# Mutations in a minibinder against an IS110-like transposase

The target was the transposase IS110-like N-terminal domain-containing protein from Bacillales.

Target sequence: MDVLIERACGLDVHKKSITACIGTPEGKEIKTFRTHTVFLLNLIDWIKQHRCTHVAMESTGVFWKPVVNLLEAEEIQFLVVNHSTSKPFPAGKRM

Starting binder sequence: NERVIRLARIYARSLEETMAEVEERLAAAGDGDGDDAEEARDELEALSEMYEDVLSFLSELLS

Co-folded model of the target and the binder:
């Protein structure tokens, strides 16, 4: 099955910051968010505002786990990958 | 605000679960001062700060 993903987000999750790269047909945007509750909710809202259907992040460390649970709660599809897989999810690329 | 409260509660529970996982790793590593134990303690400190922040966030919303 071939699935074209036009609106995707890649997350680089660290203990005090998350860098998000959103790819859409309109272009690419990069933002960095702090990890306090307000900023994390702003990240989720920003992903939804761009109507991203897929979010990818690496399984390094532990700080990705709370982010995944929030994505799941908002019914956003996510993929947690080994860090040896370095391919982000920009618009128009396969997962 | 119901959505925000729900998300914040989910985040709080996720932080509790993640802290428990790190605590288990720290216990398995022993009481040493090795790099693995130091990393686990640093993770717990950061997770604890996030947890206190989400509880404060919820307290303000619910007051």
């Amino acid at each position: 099955m071939d699935v074209l993903i036009e609106r995707a987000c890649g997350l680089d999750v660290h203990k005090k910051s998350i860098t998000a790269c959103i790819g859409t047909p309109e272009g690419k945007e990069i933002k960095t968010f702090r990890t306090h509750t307000v900023f994390l909710l702003n990240l989720i809202d920003w992903i939804k505002q761009h109507r991203c259907t897929h979010v990818a992040m690496e399984s390094t460390g532990v700080f990705w786990k709370p982010v995944v649970n929030l994505l799941e709660a908002e019914e956003i599809q996510f993929l947690v990958v080994n860090h040896s897989t370095s391919k982000p999810f920009p618009a128009g690329k396969r997962m | 605000n119901e959505r925000v409260i729900r998300l914040a509660r989910i985040y709080a529970r996720s932080l509790e679960e993640t802290m428990a996982e790190v605590e288990e790793r720290l216990a398995a590593a022993g009481d040493g001062d090795g790099d693995d134990a130091e990393e686990a303690r640093d993770e717990l400190e950061a997770l604890s700060e996030m947890y206190e922040d989400v509880l404060s966030f919820l307290s303000e919303l619910l007051s």

All structures and binding effects described here were computed, not measured.

1. The first candidate introduced Leu7Met, Ala46Arg and Asp53Met into the starting binder, the initial reference. Leu7 had rested against target Leu41, Leu70 and Glu74, Ala46 against target Lys15 and Phe63, and Asp53 against target His36 while hydrogen-bonding to the side chain and backbone of target Thr37. In this variant, the predicted interaction was greatly weakened. Met7 additionally reached target Ala73, and Arg46 hydrogen-bonded to target Thr35 and the Lys15 backbone, but Met53 retained only the His36 contact. The lost Thr37 bonds, or a positive arginine beside target Lys15 and Lys16, may have outweighed the gains.

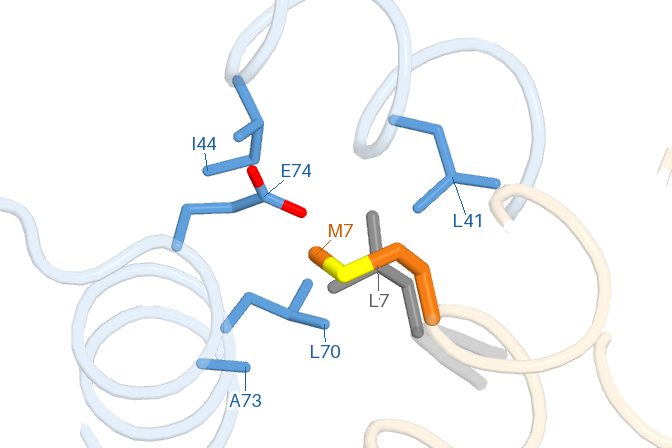
Leu7Met with target Leu41, Leu70, Ala73 and Glu74, showing the old side chain in gray, the new one in orange and target residues in blue. The close-ups each come from a single predicted structure, whose polar contacts are dashed; the text goes by what most predictions agree on, which may be fewer bonds.

2. This candidate carried Tyr11Phe, Arg13Ser and Ser14Ala. Tyr11 had hydrogen-bonded to the target Thr35 backbone and packed against target Leu40, Pro66 and Leu70. Ser14 had touched target Pro66 and hydrogen-bonded to target Asn69, while Arg13 had no stable contact. The variant's predicted binding paralleled that of the reference, which was retained. Phe11 and Ala14 kept the packing without the hydrogen bonds, suggesting that neither hydroxyl group was essential.

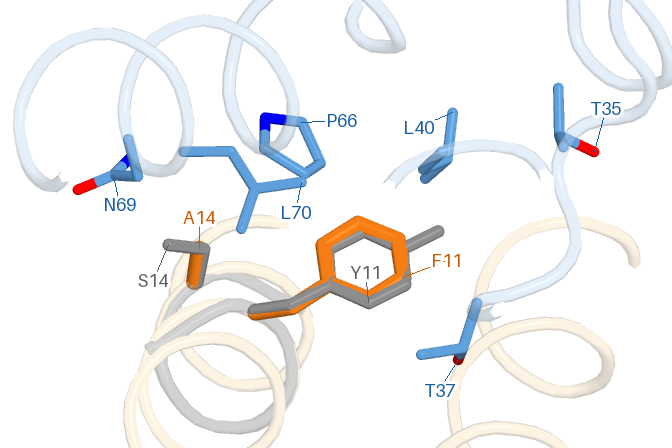
Tyr11Phe and Ser14Ala with target Thr35, Leu40, Pro66, Asn69 and Leu70.

3. Tyr11Asn, Glu43Gln and Ala46Gly were combined next. Tyr11 had spanned target Thr35, Leu40, Pro66 and Leu70, while in the second helix Glu43 had lain against target Val62 and Phe63, and Ala46 against target Lys15 and Phe63. Against the target, the variant was predicted to perform better, and it became the reference. Asn11 hydrogen-bonded to target Thr37 and touched Leu70, Gln43 kept its predecessor's contacts, and Gly46 only grazed the surface. Binder Asp42 gained a salt bridge to target Lys15, Leu47 reached target Val62, and Asp53 added a hydrogen bond to target His36. Smaller side chains may have let the helices settle differently, and neutral glutamine may have suited the nonpolar patch better, but no mutation could be credited alone.

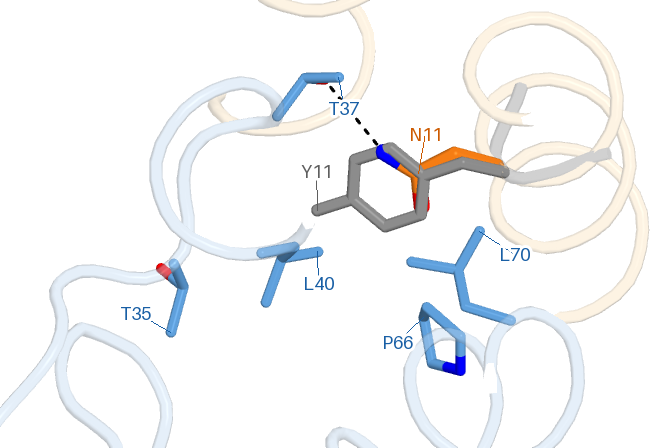
Tyr11Asn with target Thr35, Thr37, Leu40, Pro66 and Leu70.

4. The mutations were Arg3Val, Arg25Val and Asp53His. Arg3 had formed salt bridges with target Asp45 and Glu74, Arg25 had brushed target Val62, and Asp53 had hydrogen-bonded to target His36 and Thr37. The predicted strength of binding shrank sharply. Neither valine made a lasting contact, and His53 held His36 but not Thr37. Losing polar anchors on both helices probably contributed.

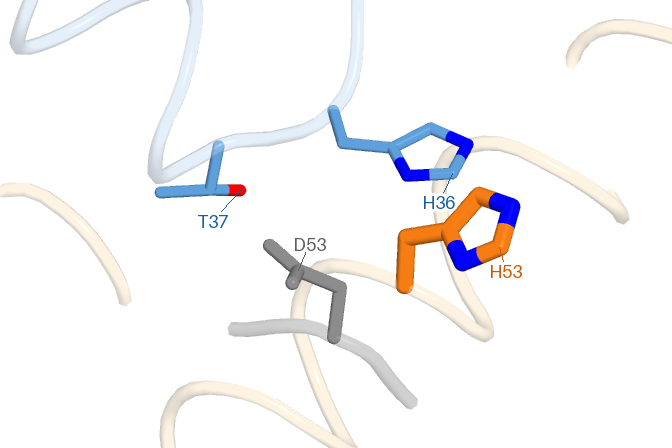
Asp53His with target His36 and Thr37.

5. This candidate combined Leu7Phe, Ala8Met and Gln43Asp. Leu7 had contacted target Leu41, Leu70 and Glu74, Ala8 had scarcely reached target Thr37, and Gln43 had covered target Val62 and Phe63. After these mutations, the binder was predicted to bind much more loosely. Phe7 touched target Leu40 in place of Glu74, Met8 packed against target Thr37 and Leu41, and Asp43 kept the glutamine's partners. Binder Asn11 and Val54 lost their hold on Thr37, possibly because the bulkier side chains crowded that region.

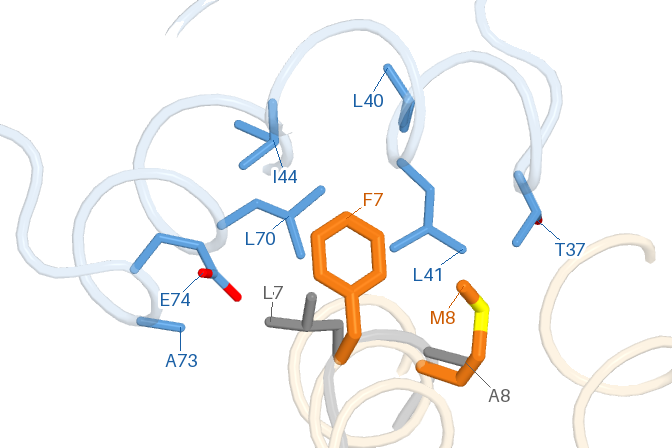
Leu7Phe and Ala8Met with target Thr37, Leu40, Leu41, Leu70 and Glu74.

6. Leu7Ile, Gln43Leu and Glu45Gln were tested together. Leu7 had packed against target Leu41, Leu70 and Glu74, Gln43 against target Val62 and Phe63, and Glu45 had formed a salt bridge with target Lys15. In this variant, the modelled interaction was greatly weakened. Ile7 touched only target Leu70 and Ala73, Leu43 only Phe63, and Gln45 made a hydrogen bond in place of the salt bridge. Binder Asn11 moved from target Thr37 to Pro66 and Asn69, and the salt bridges from binder Arg3 to target Asp45 and binder Arg6 to target Glu74 disappeared. Isoleucine's branching near the backbone may have displaced the first helix.

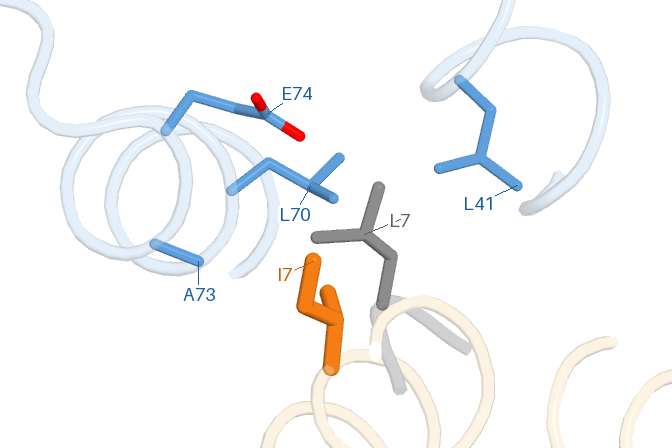
Leu7Ile with target Leu41, Leu70, Ala73 and Glu74.

7. The candidate carried Arg6Val, Thr18Val and Glu45Ile. Arg6 and Glu45 had formed salt bridges with target Glu74 and Lys15, respectively, and Thr18 had touched target Val62. The variant's predicted binding fell far short of the reference. No reliable complex was obtained, so new contacts could not be assigned, although neither valine nor isoleucine could have sustained a charge pair.

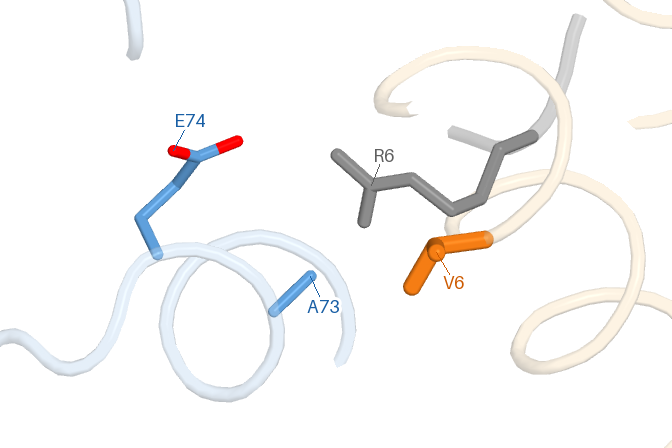
Arg6Val with target Ala73 and Glu74.

8. Arg6Phe, Leu7Arg and Gln43Tyr replaced a salt bridge partner of target Glu74, the leucine beside target Leu41 and Leu70, and the glutamine on target Val62 and Phe63. Against the target, the variant was predicted to perform far worse. Its placement was uncertain. Putting a charge against the target's leucines while removing one beside its glutamate was a plausible mismatch.

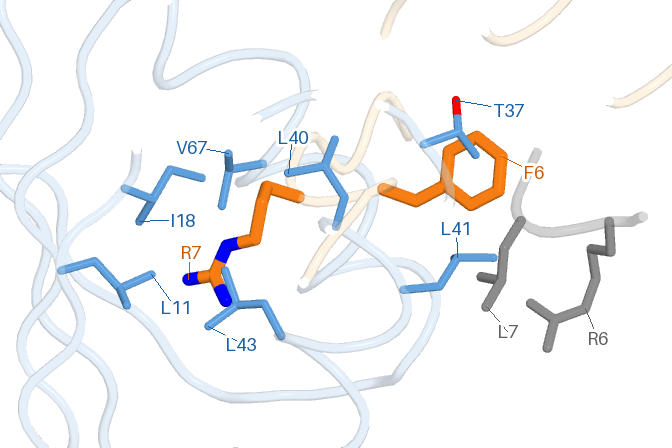
Leu7Arg and Arg6Phe, with the variant laid onto the earlier design's pose, alongside target residues including Thr37, Leu40 and Leu41.

9. The mutations were Ala8Thr, Ile10Val and Gly32Pro. Ala8 had only brushed target Thr37, Ile10 had packed against target Asn69, and Gly32 lay in a binder loop without stable target contact. The predicted strength of binding grew, and this candidate became the reference. Thr8 packed against Thr37, and Val10 touched target Leu70 and Ala73 as well as Asn69. Binder Arg6 gained a hydrogen bond to the Ala73 backbone, while Phe57 lost contact with target Leu41. Modest size changes may have improved the fit of the first helix, and Pro32, still without a target contact, may have stiffened the loop.

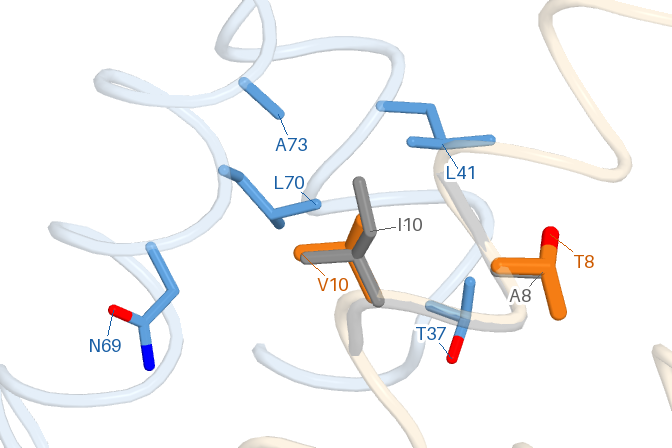
Ile10Val and Ala8Thr with target Thr37, Asn69, Leu70 and Ala73.

10. This candidate combined Glu21Leu, Asp42Gln and Met50Tyr. Glu21 and Asp42 had formed salt bridges with target Lys65 and Lys15, respectively, and Met50 had rested on target Phe63. After these mutations, the binder was expected to bind far more loosely. Its position could not be modelled with confidence. Removing the acidic partners of the lysines, or fitting a rigid ring where flexible methionine had been, could have been responsible.

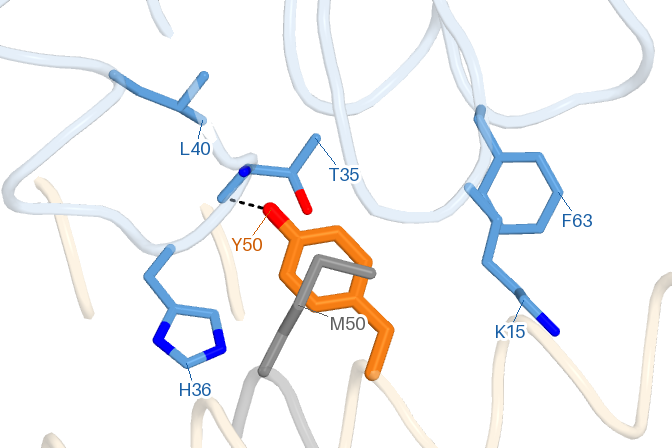
Met50Tyr with target Lys15, His36, Leu40 and Phe63.

11. Gln43Trp, Leu47Trp and Glu49Gln all fell in the second helix. Gln43 and Leu47 had both packed against target Val62 and Phe63, while Glu49 had marginal contact with target Lys16 and His36. In this variant, the predicted interaction was severely weakened. No dependable binding arrangement emerged. Tryptophans on adjacent helical turns may have been too large for this patch, despite its nonpolar character.

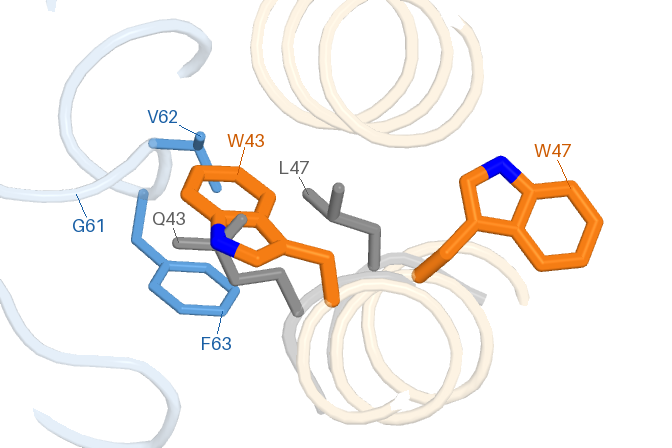
Leu47Trp and Gln43Trp, with the variant laid onto the earlier design's pose, alongside target Gly61, Val62 and Phe63.

12. The candidate carried Arg6Tyr, Leu7Gly and Leu15Val. Arg6 had bonded to target Glu74 and the Ala73 backbone, Leu7 had contacted target Leu41, Leu70 and Glu74, and Leu15 had touched target Pro66. The variant's predicted binding substantially underperformed the reference. The complex was too uncertain to inspect. Beyond the loss of arginine's charge, glycine offered no side chain for packing and may have destabilized the helix.

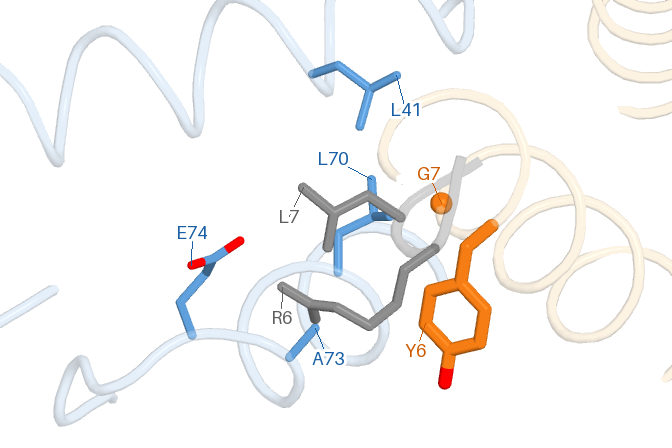
Arg6Tyr and Leu7Gly with target Leu41, Leu70, Ala73 and Glu74.

13. Leu7Phe, Leu47Asn and Glu49Arg were tested together. Leu7 had sat against target Leu41, Leu70 and Glu74, Leu47 against target Val62 and Phe63, and Glu49 loosely beside target Lys16 and His36. Against the target, the variant was predicted to perform much worse. No convincing pose was found. Besides the added bulk at position 7, a polar asparagine on a nonpolar patch and an arginine near Lys16 were possible liabilities.

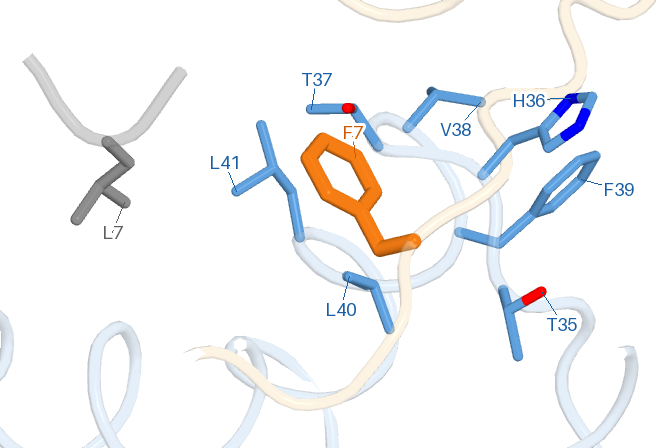
Leu7Phe, with the variant laid onto the earlier design's pose, alongside target Thr37, Val38, Leu40 and Leu41.

14. The mutations were Arg6Met, Glu21Met and Arg25Asn. Arg6 had engaged target Ala73 and Glu74, Glu21 had formed a salt bridge with target Lys65, and Arg25 had grazed target Val62. The computed strength of binding dropped steeply. Met6 and Asn25 made no stable contacts, while Met21 packed against Val62 and Lys65. This packing apparently did not compensate for the salt bridges lost at both ends of the first helix.

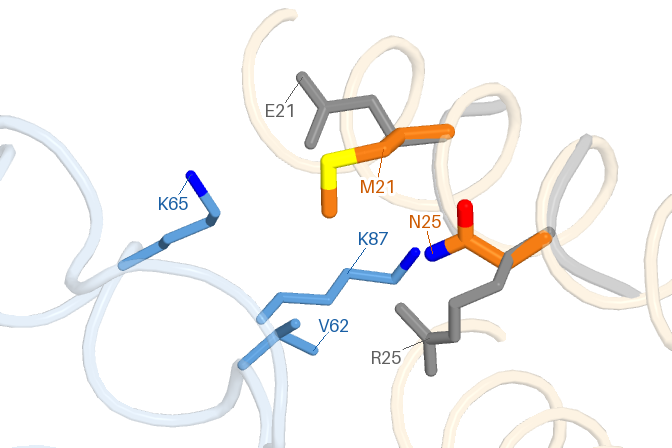
Glu21Met and Arg25Asn, with the old binder laid onto the new pose, alongside target Val62, Lys65 and Lys87.

15. This candidate combined Asn11Arg, Gly46Ala and Ser56Arg. Asn11 had hydrogen-bonded to target Thr37, Gly46 had barely met target Lys15 and Phe63, and Ser56 had no stable contact. After these mutations, the binder was predicted to bind much more loosely. Arg11 hydrogen-bonded to Thr37 and the target Thr35 backbone and packed against target Leu40 and Leu70. Ala46 touched Lys15 and Phe63, and Arg56 remained free. However, binder Leu7 lost Leu70 and binder Asp42 lost its salt bridge to Lys15. Since uncharged rings had been accommodated at position 11, burying a charge among leucines was a likelier cost than size alone.

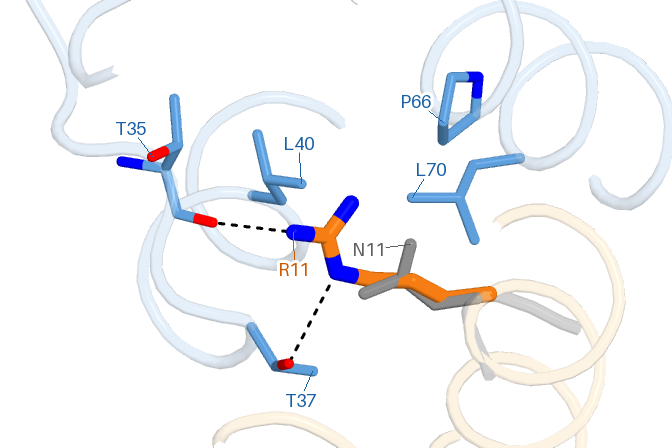
Asn11Arg with target Thr35, Thr37, Leu40, Pro66 and Leu70.

16. The candidate carried Arg6Leu, Leu7Gln and Asp53Gln. Arg6 had bonded to target Ala73 and Glu74, Leu7 had packed against target Leu41, Leu70 and Glu74, and Asp53 had hydrogen-bonded to target His36 and Thr37. In this variant, the predicted interaction was greatly weakened. The binder had no well-defined placement. Every replacement at these positions had so far accompanied a large predicted loss, which suggested that they mattered but did not separate their effects.

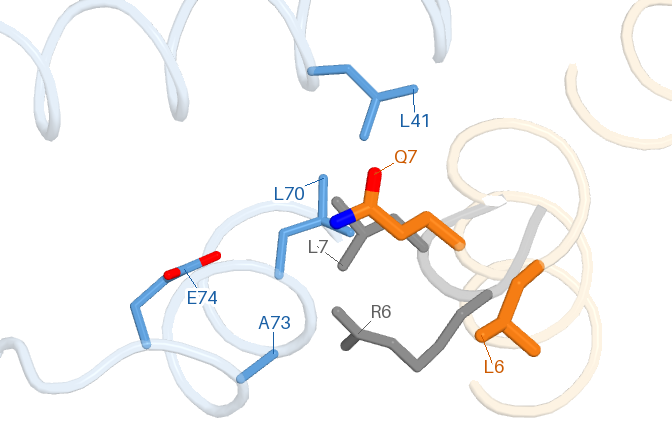
Leu7Gln and Arg6Leu with target Leu41, Leu70, Ala73 and Glu74.

17. Thr8Ala, Asn11His and Ser14Ala were combined. Thr8 had packed against target Thr37, Asn11 had hydrogen-bonded to it, and Ser14 had contacted target Pro66 and hydrogen-bonded to target Asn69. The variant's predicted binding roughly matched the reference, which was retained. Ala8 made no stable contact, His11 packed against target Leu40 and Leu70, and Ala14 touched only Asn69. Binder Glu49 gained a salt bridge to target Lys16, and binder Phe57 regained target Leu41. These gains may have offset the lost hydrogen bonds.

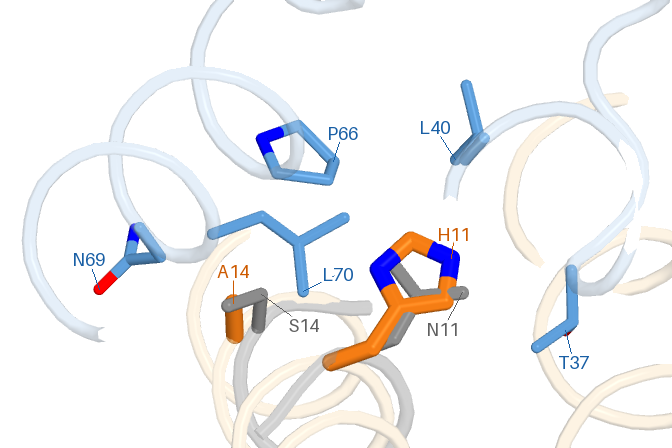
Asn11His and Ser14Ala with target Thr37, Leu40, Pro66, Asn69 and Leu70.

18. The mutations were Leu7Phe, Thr8Glu and Thr18Phe. Leu7 had contacted target Leu41, Leu70 and Glu74, Thr8 had touched target Thr37, and Thr18 had touched target Val62. Against the target, the variant was predicted to perform far worse. The modelled complex was unreliable and offered no contacts to explain this, though all three larger side chains could have crowded the first helix away from the surface.

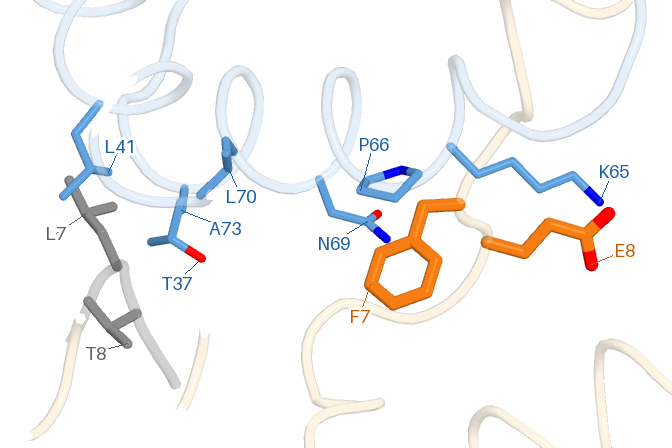
Leu7Phe and Thr8Glu, with the variant laid onto the earlier design's pose, alongside target Thr37, Leu41, Leu70 and Ala73.

Candidate 9 was the best design overall. It carried Tyr11Asn, Glu43Gln and Ala46Gly from candidate 3, together with Ala8Thr, Ile10Val and Gly32Pro. Its interface was modelled with confidence, and its predicted binding was far better than that of the starting binder.

Final binder sequence: NERVIRLTRVNARSLEETMAEVEERLAAAGDPDGDDAEEARDQLEGLSEMYEDVLSFLSELLS

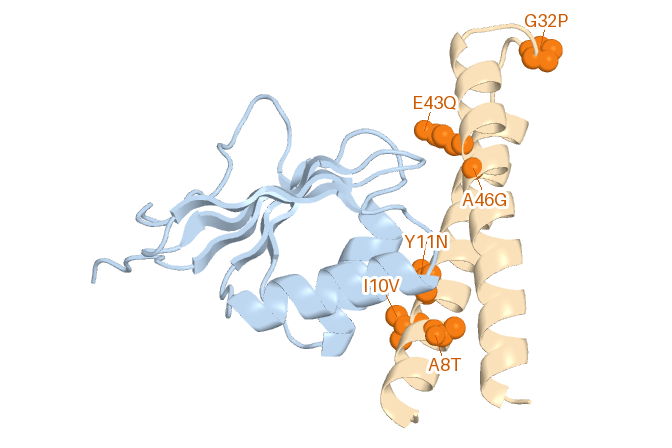
The whole final complex, with the target in pale blue, the binder in pale orange and side chains that differ from the start as orange spheres.

Because mutations were always tested in groups, the preferences at individual positions remained inferences. The predictions favored compact or medium-sized side chains on the target's nonpolar patches: binder Leu7 and Val10 around target Leu70, and binder Thr18, Gln43, Leu47 and Met50 across target Val62 and Phe63. Around these, they favored complementary charges, with binder Arg3 and Arg6 facing target Asp45 and Glu74, and binder Glu21 and Asp42 facing target Lys65 and Lys15. They also favored keeping binder Asp53 hydrogen-bonded to target His36 and Thr37. Binder positions 8, 14 and 46 were best kept small, while position 11 accepted several uncharged residues.

The predictions disfavored replacing binder Arg6, Leu7 or Asp53, trading salt bridges for nonpolar contacts, placing arginine against the target's leucines or near its lysines, and putting large rings at binder positions 7, 18, 43, 47 or 50. Added contacts repeatedly failed to improve predicted binding when existing anchors were lost with them.